# Substitutions in a minibinder against the molybdopterin converting factor small subunit

Our target is the small subunit of a bacterial molybdopterin converting factor.

Target sequence: MARVTIPATLRSLCGGSQELEVAAATIDELLRAIDARCPGFYARVVEAGRLRPELAFAIDGEILPLGLHDAIAPGAEVTIVPALGGG

Starting binder: MNALLSSSAARRARKARLKARFLEAFREDLRDFRERQRARGVSPAERARREAKFKRIYAIQMRRILQ

Backbone model:
């Protein structure tokens, strides 16, 4: 199980939930599992088959250059930091 | 020259507005993060360490956004 912190700017998609635990082996599986509980989440984070480059993804407190096929260790803590600018 | 100064002032103002919005989101996310760590029973010393990492992630992202 991975533990995902939902930033306030995306929390309305998740009914106000601040954190989710989901079973996933890859980043893509993680985001799809979140999307199942938070409709629209995947589209806010993924574009054209890639993680949106303006977002920051951190695993266990470290920002990493992640791709959708990258594996997630059991017990990982994932933080998604929003990009708030349009430009 | 005046057009360059006007464009520079507009860019500075836009960055300041973006920074303010980011810091507002950061305050909310940090507050919620602190609450979750306390609810988990995390010790004060470990909460401080986790908070420092959380702040660092947001600081890195703010610098990226303001480029």
């Amino acid at each position: 199980m991975a533990r995902v912190t939902i930033p306030a700017t995306l929390r309305s998609l998740c009914g106000g939930s601040q954190e989710l635990e989901v079973a996933a082996a890859t980043i893509d599986e993680l985001l799809r599992a979140i999307d199942a509980r938070c409709p629209g989440f995947y589209a806010r984070v993924v574009e054209a088959g890639r993680l949106r480059p303006e977002l920051a993804f951190a695993i266990d407190g470290e920002i990493l250059p992640l791709g959708l096929h990258d594996a997630i260790a059991p017990g990982a803590e994932v933080t998604i930091v929003p990009a708030l600018g349009g430009g | 020259m005046n057009a360059l100064l006007s464009s520079s002032a507009a860019r500075r103002a836009r960055k300041a507005r973006l920074k303010a919005r980011f810091l507002e989101a950061f305050r909310e996310d940090l507050r919620d993060f602190r609450e979750r760590q306390r609810a988990r029973g995390v010790s004060p010393a470990e909460r401080a360490r986790r908070e420092a990492k959380f702040k660092r992630i947001y600081a890195i992202q703010m610098r990226r956004i303001l480029q």

Every structure and outcome we discuss is a computed prediction, and none has been tested in the laboratory.

## F33Y

We begin with Phe33, in the binder's first helix, which makes no lasting contact with the target. With tyrosine here, the mutant ranks better and becomes the incumbent, our best design so far and the basis for further substitutions.

Tyr33 forms a hydrogen bond to the target's strand residue Glu77, while binder Arg40 loses its salt bridge to that glutamate. The added hydroxyl probably lets the ring reach a polar partner that phenylalanine cannot use.

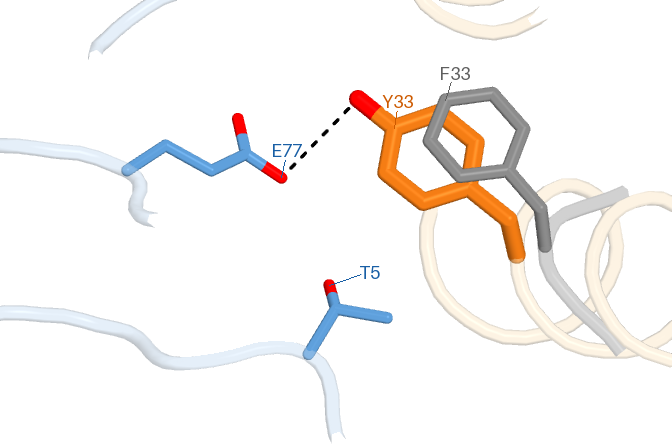
F33Y near target Thr5 and Glu77, with the old side chain in gray, the new one in orange and target residues in blue. Here and below, any dashes link polar atoms that lie close in one sampled model; only those that persist from model to model count as bonds in the text.

## F22W+R36Y

Also in the first helix, Phe22 rests against the target's Val81 and Leu84. Binder Arg36 hydrogen-bonds to target Thr5 and Gln18 and pairs with Glu19, though it sits near the like-charged Arg11.

Predicted affinity decreases sharply, and we keep the incumbent. The mutant cannot be placed reliably on the target. Tryptophan may be too bulky, or tyrosine may replace the arginine poorly; we cannot separate the two.

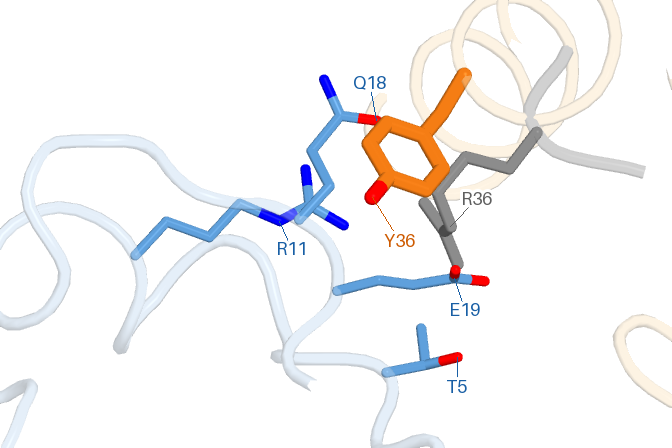
R36Y with target Thr5, Arg11, Gln18 and Glu19.

## R56H+Q61F

In the binder's second helix, Arg56 has no regular partner. Gln61 hydrogen-bonds to the backbone of target Glu54 and Pro82 and touches Ala56 and Val81.

This pair is predicted to be very harmful and is dropped. No dependable binding geometry emerges. I suspect Phe61, since a phenyl ring cannot make the amide's hydrogen bonds, although His56 may contribute.

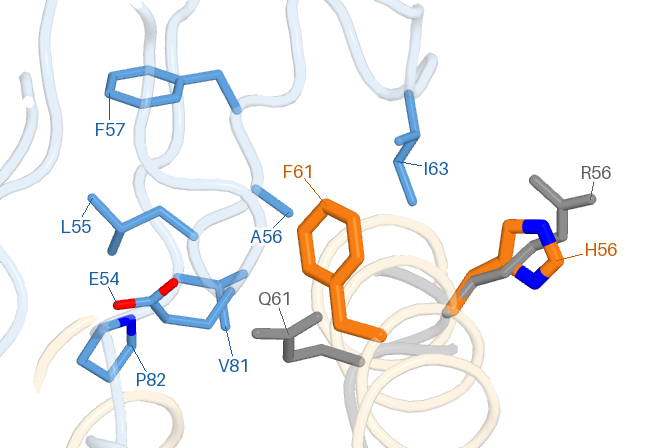
R56H+Q61F with target Glu54, Leu55, Ala56, Phe57, Ile63, Val81 and Pro82.

## I60W+I65M

Along the same helix, Ile60 contacts the target's Ile63, and Ile65 contacts its Ala83. The mutant is expected to be a stronger binder, and both substitutions go forward.

Trp60 spans target Ala56 and Ile63, while Met65 reaches Leu84 as well as Ala83. Binder Arg64 adds hydrogen bonds to the backbone of target Glu54 and Leu55, though binder Arg21 loses its bond to the Leu84 backbone. Longer side chains plausibly cover more of this nonpolar surface.

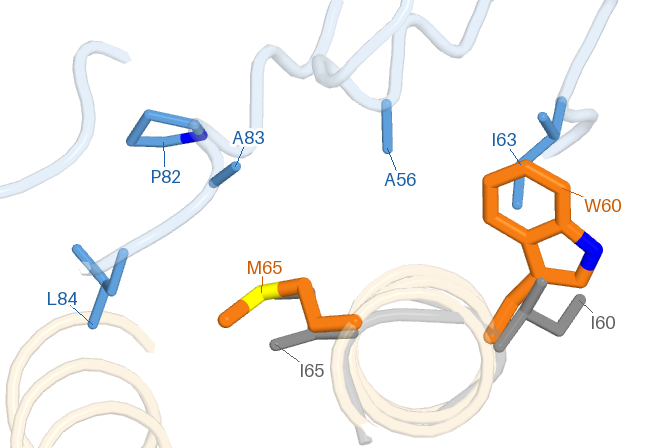
I60W+I65M with target Ala56, Ile63, Pro82, Ala83 and Leu84.

## E28P+Y58R

Glu28, in the first helix, lies against the target's Ala8; Tyr58, in the second, lies against its Val81. Together these substitutions are predicted to destabilize the complex severely, so the incumbent stays.

The mutant's placement is too uncertain to read contacts from. Either change could be responsible: proline disrupts helical hydrogen bonding, and arginine brings a charge to a nonpolar patch.

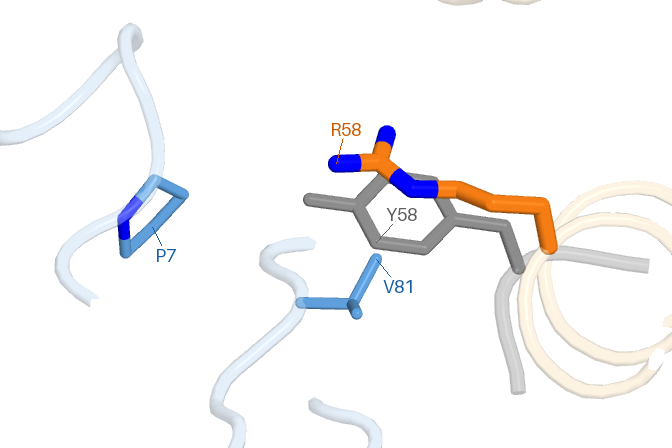
Y58R laid onto the earlier design's pose, with target Pro7 and Val81.

## E28M

Now we change only binder Glu28, the neighbor of target Ala8. Methionine is predicted to be harmless, but it brings no gain and is not kept.

Met28 just grazes Ala8. The glutamate therefore seems dispensable, which suggests that losing its charge does not explain the previous result.

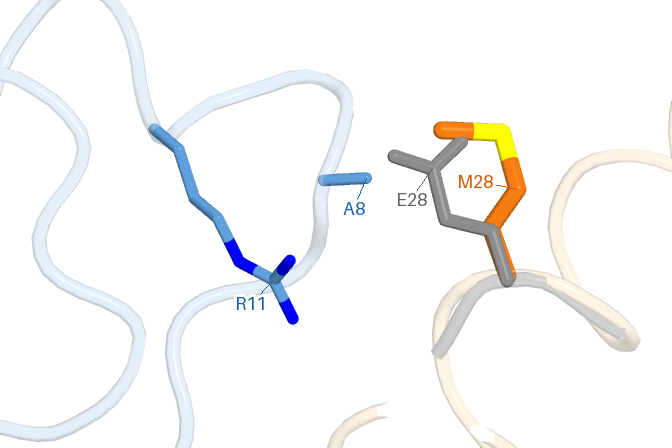
E28M with target Ala8 and Arg11.

## A25I+R36F

In the first helix, Ala25 hardly reaches the target's Leu84, while Arg36 has its polar links to target Thr5, Gln18 and Glu19. Predicted affinity increases, and this mutant takes over as the incumbent.

Ile25 fits against target Thr9 and Leu84. Phe36 gives up the hydrogen bonds and salt bridge but still lies against Glu19. Filling space at 25 may help, as may removing a positive charge near target Arg11. Since a ring is tolerated at 36, Trp22 becomes the likelier problem in F22W+R36Y.

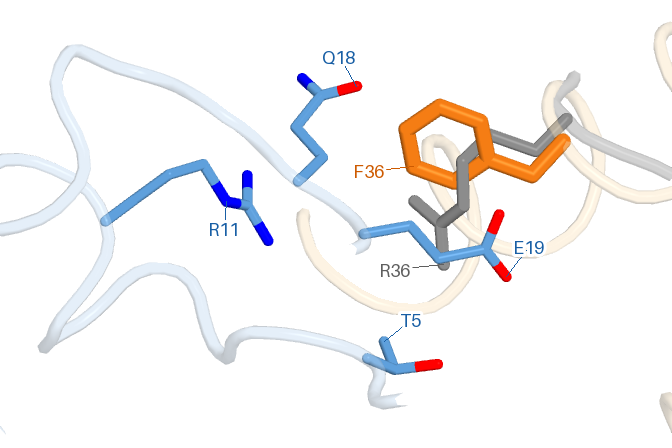
R36F with target Thr5, Arg11, Gln18 and Glu19.

## W60F

Binder Trp60 covers the target's Ala56 and Ile63. With phenylalanine in its place the mutant ranks worse, so tryptophan remains.

Phe60 touches only Ile63, just as isoleucine did, and binder Tyr58 loses contact with target Pro82. Aromatic character alone seems insufficient; the reach of the larger indole ring is probably what counts.

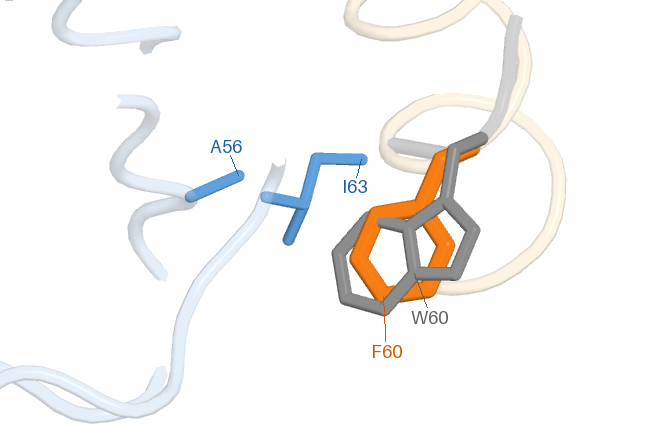
W60F with target Ala56 and Ile63.

## R21E+Q37L

These first-helix residues are peripheral: Arg21 brushes the target's Leu84, and Gln37 brushes its Glu77. The mutant is expected to be a much weaker binder and is set aside.

Glu21 still skims Leu84, while Leu37 has no consistent partner. Binder Arg50 gains a salt bridge to target Glu77, but binder Arg40 loses its bridge to Glu19, and binder Ile57 leaves Val81. The interface may have shifted, though the contacts at the substituted positions do not explain so large a loss.

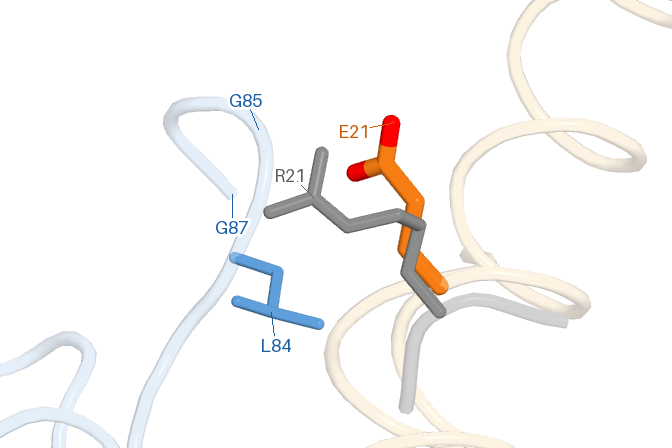
R21E with target Leu84, Gly85 and Gly87.

## R40E+M65L

Arg40, in the first helix, forms a salt bridge with the target's Glu19 and lies near its Arg3. Met65, in the second, contacts target Ala83 and Leu84. The mutant ranks far worse, leaving the incumbent in place.

We get no trustworthy picture of this complex. Reversing the charge at 40 could turn attraction to Glu19 into repulsion, and leucine may lack methionine's reach, but neither effect is isolated.

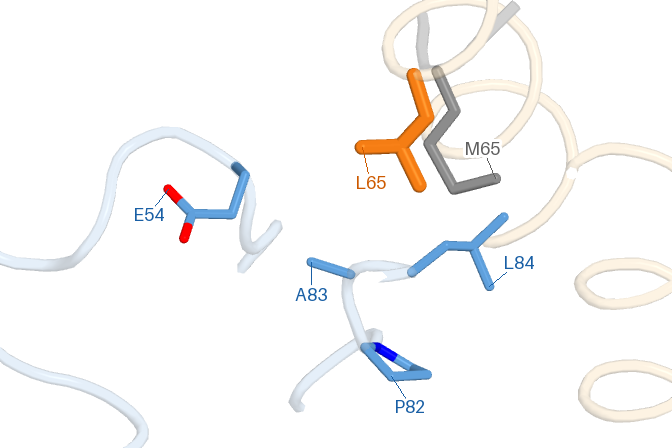
M65L with target Glu54, Pro82, Ala83 and Leu84.

## L30F+D32G

In the first helix, Leu30 has no stable target contact. Asp32 forms a salt bridge with the target's Arg11 and a hydrogen bond with its Gln18. The pair is predicted to be helpful, and we carry both forward.

Phe30 also stays clear of the target, and Gly32 only grazes Gln18. However, the backbone of binder Asp29 now hydrogen-bonds to Gln18, and binder Phe22 gains contact with target Pro82. Removing a side chain may let the helix settle closer, or Phe30 may improve the binder's internal packing.

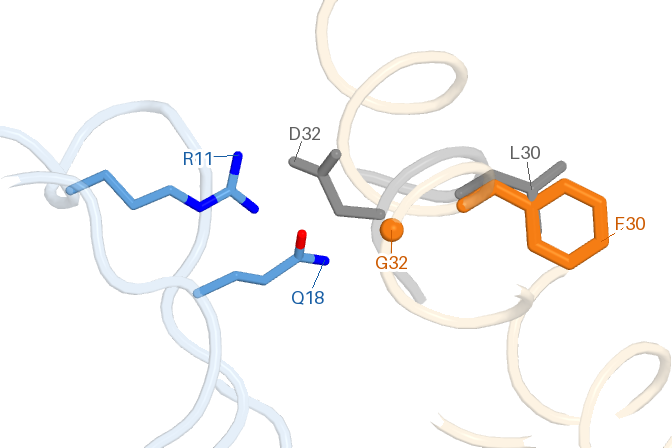
L30F+D32G with target Arg11 and Gln18.

## R21E+E24A

Binder Arg21 now leans on the target's Leu84, while Glu24, a turn further along, has no regular partner. Predicted affinity is essentially unchanged, and the incumbent stands.

Glu21 keeps the Leu84 contact, presumably through its nonpolar stem, and Ala24 makes none. This casts suspicion on Leu37 in R21E+Q37L, although the incumbent has changed since then.

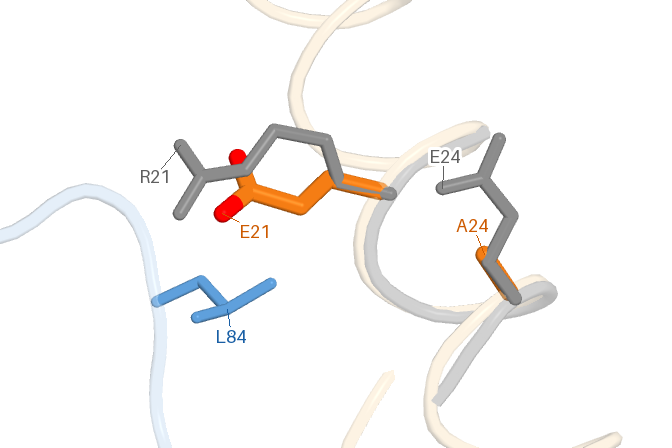
R21E+E24A with target Leu84.

## R21E+A52R

Here we replace binder Arg21, beside target Leu84, together with Ala52, a second-helix residue that stays off the target. The mutant ranks about level with the incumbent and is not adopted.

Glu21 again touches Leu84, and Arg52 finds no partner. The sign of the charge at 21 appears to matter little.

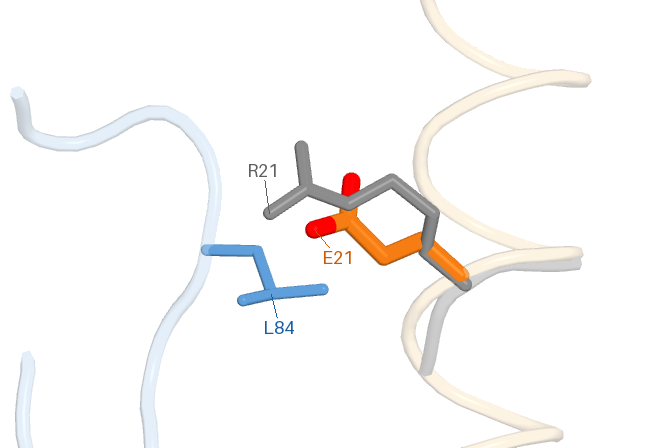
R21E with target Leu84.

## A9E+R21E

This time the substitution of Arg21, which contacts target Leu84, accompanies one at Ala9, early in the first helix and without target contacts. The predicted effect is neutral, so we keep neither.

Glu21 preserves the Leu84 contact, and Glu9 engages nothing on the target, which probably explains the indifference.

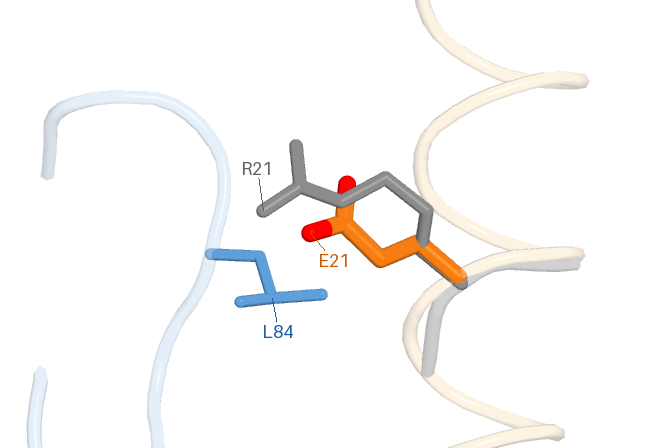
R21E beside target Leu84.

## S8R+K19R

Neither Ser8 nor Lys19, both in the binder's first helix, contacts the target consistently. The mutant is expected to bind about as well as the incumbent, which we retain.

Neither arginine picks up a partner. Extra length and charge seem to offer little at these positions.

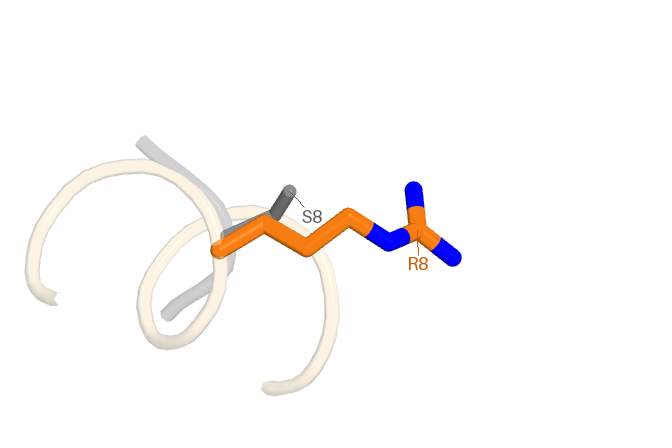
S8R, with no target residue close enough to be drawn.

## R21Y+G32T

Binder Arg21 sits against the target's Leu84, and binder Gly32 lightly touches its Gln18. These substitutions are predicted to destabilize the complex and are discarded.

Tyr21 lies against target Gly85 and Gly86 instead, while Thr32 hydrogen-bonds to Arg11 and contacts Gln18. Meanwhile, binder Phe22 loses target Pro82, binder Ile25 loses Leu84, and the backbone bond from binder Asp29 to Gln18 disappears. Either larger residue may be pushing the helix out of position.

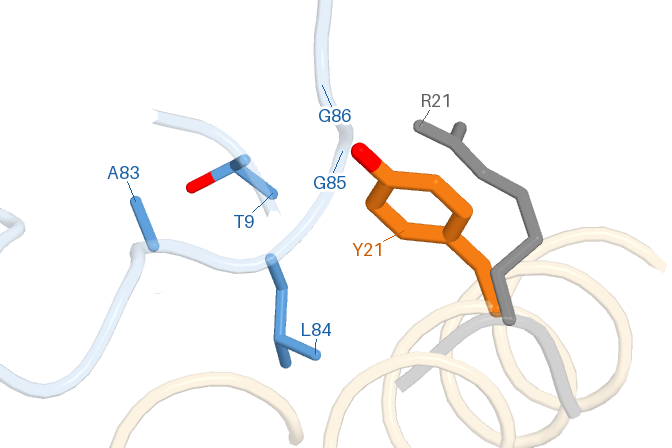
R21Y with target Thr9, Ala83, Leu84, Gly85 and Gly86.

## A52R+K55R

Ala52 and Lys55 lie in the binder's second helix, neither with a lasting target contact. The substitutions are predicted to be harmless without helping, so the incumbent is unchanged.

Both arginines remain unengaged, probably because these positions point away from the interface.

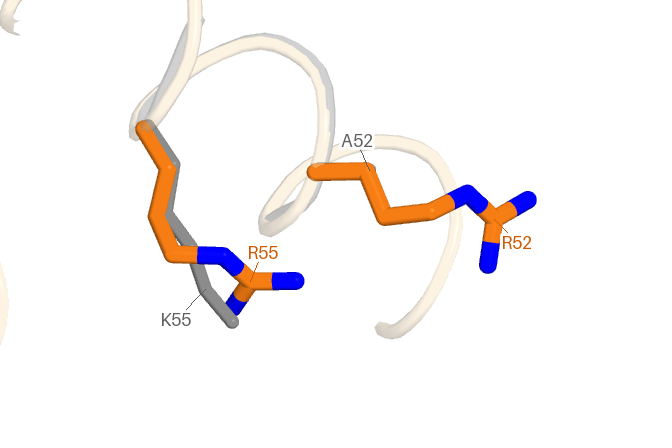
A52R+K55R, with no target residue close enough to be drawn.

## R64V

Arg64, near the end of the second helix, hydrogen-bonds to the backbone of target Pro53, Glu54 and Leu55. With valine, predicted affinity decreases steeply, and the arginine stays.

Val64 makes no sustained target contact, and binder Phe22 loses target Pro82. A short nonpolar side chain cannot donate hydrogen bonds to that loop, so this single substitution points to Arg64 as an anchor.

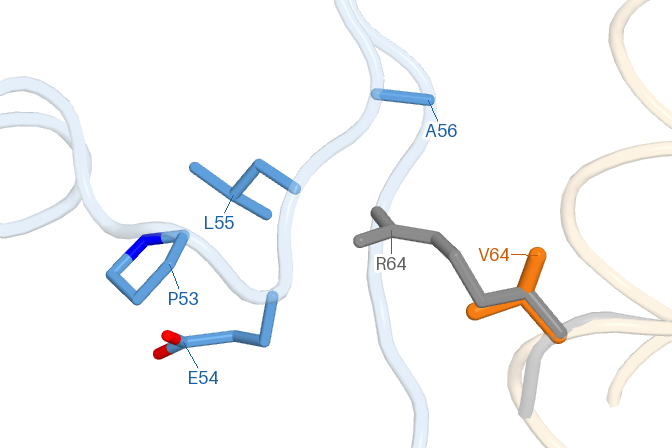
R64V with target Pro53, Glu54, Leu55 and Ala56.

## The resulting design

Our best design overall combines A25I, L30F, D32G, F33Y, R36F, I60W and I65M. It ranks far better than the start, and its interface is predicted with confidence.

Final binder: MNALLSSSAARRARKARLKARFLEIFREDFRGYREFQRARGVSPAERARREAKFKRIYAWQMRRMLQ

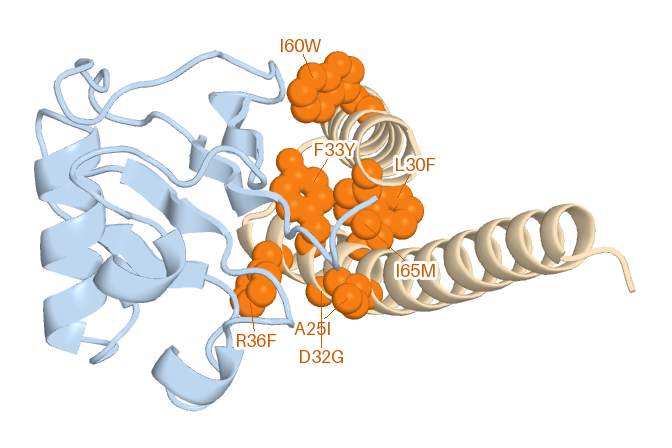
The whole final complex, with the target in pale blue, the binder in pale orange and side chains that differ from the start as orange spheres.

## What this target wants from a binder

The predictions favor broad nonpolar coverage. Binder Phe22, Ile25, Tyr58 and Met65 gather around the target's stretch from Val81 to Leu84, while binder Ile57 and Trp60 cover the surface around its Ile63. At position 60, the large ring of tryptophan is preferred to phenylalanine.

They also favor well-placed polar groups. Single substitutions support a long hydrogen-bond donor, arginine, at 64 for the target's Pro53 to Leu55 backbone, and tyrosine at 33 for its Glu77. Less directly, the evidence supports keeping binder Gln61 for the target's backbone and Arg40 for its Glu19. Binder Asp29 pairs with target Arg11 but was never varied. Salt bridges are not all needed: the favored design trades them for glycine at 32 and phenylalanine at 36.

The modelled results argue against shortening the side chains at 60 and 64. They also suggest caution with bulky rings at 21, 22 and 61, proline at 28, threonine at 32, leucine at 37, and charge changes at 40 or 58, although each was tested only in a pair. The surface substitutions at 8, 9, 19, 24, 52 and 55 are predicted to make little difference.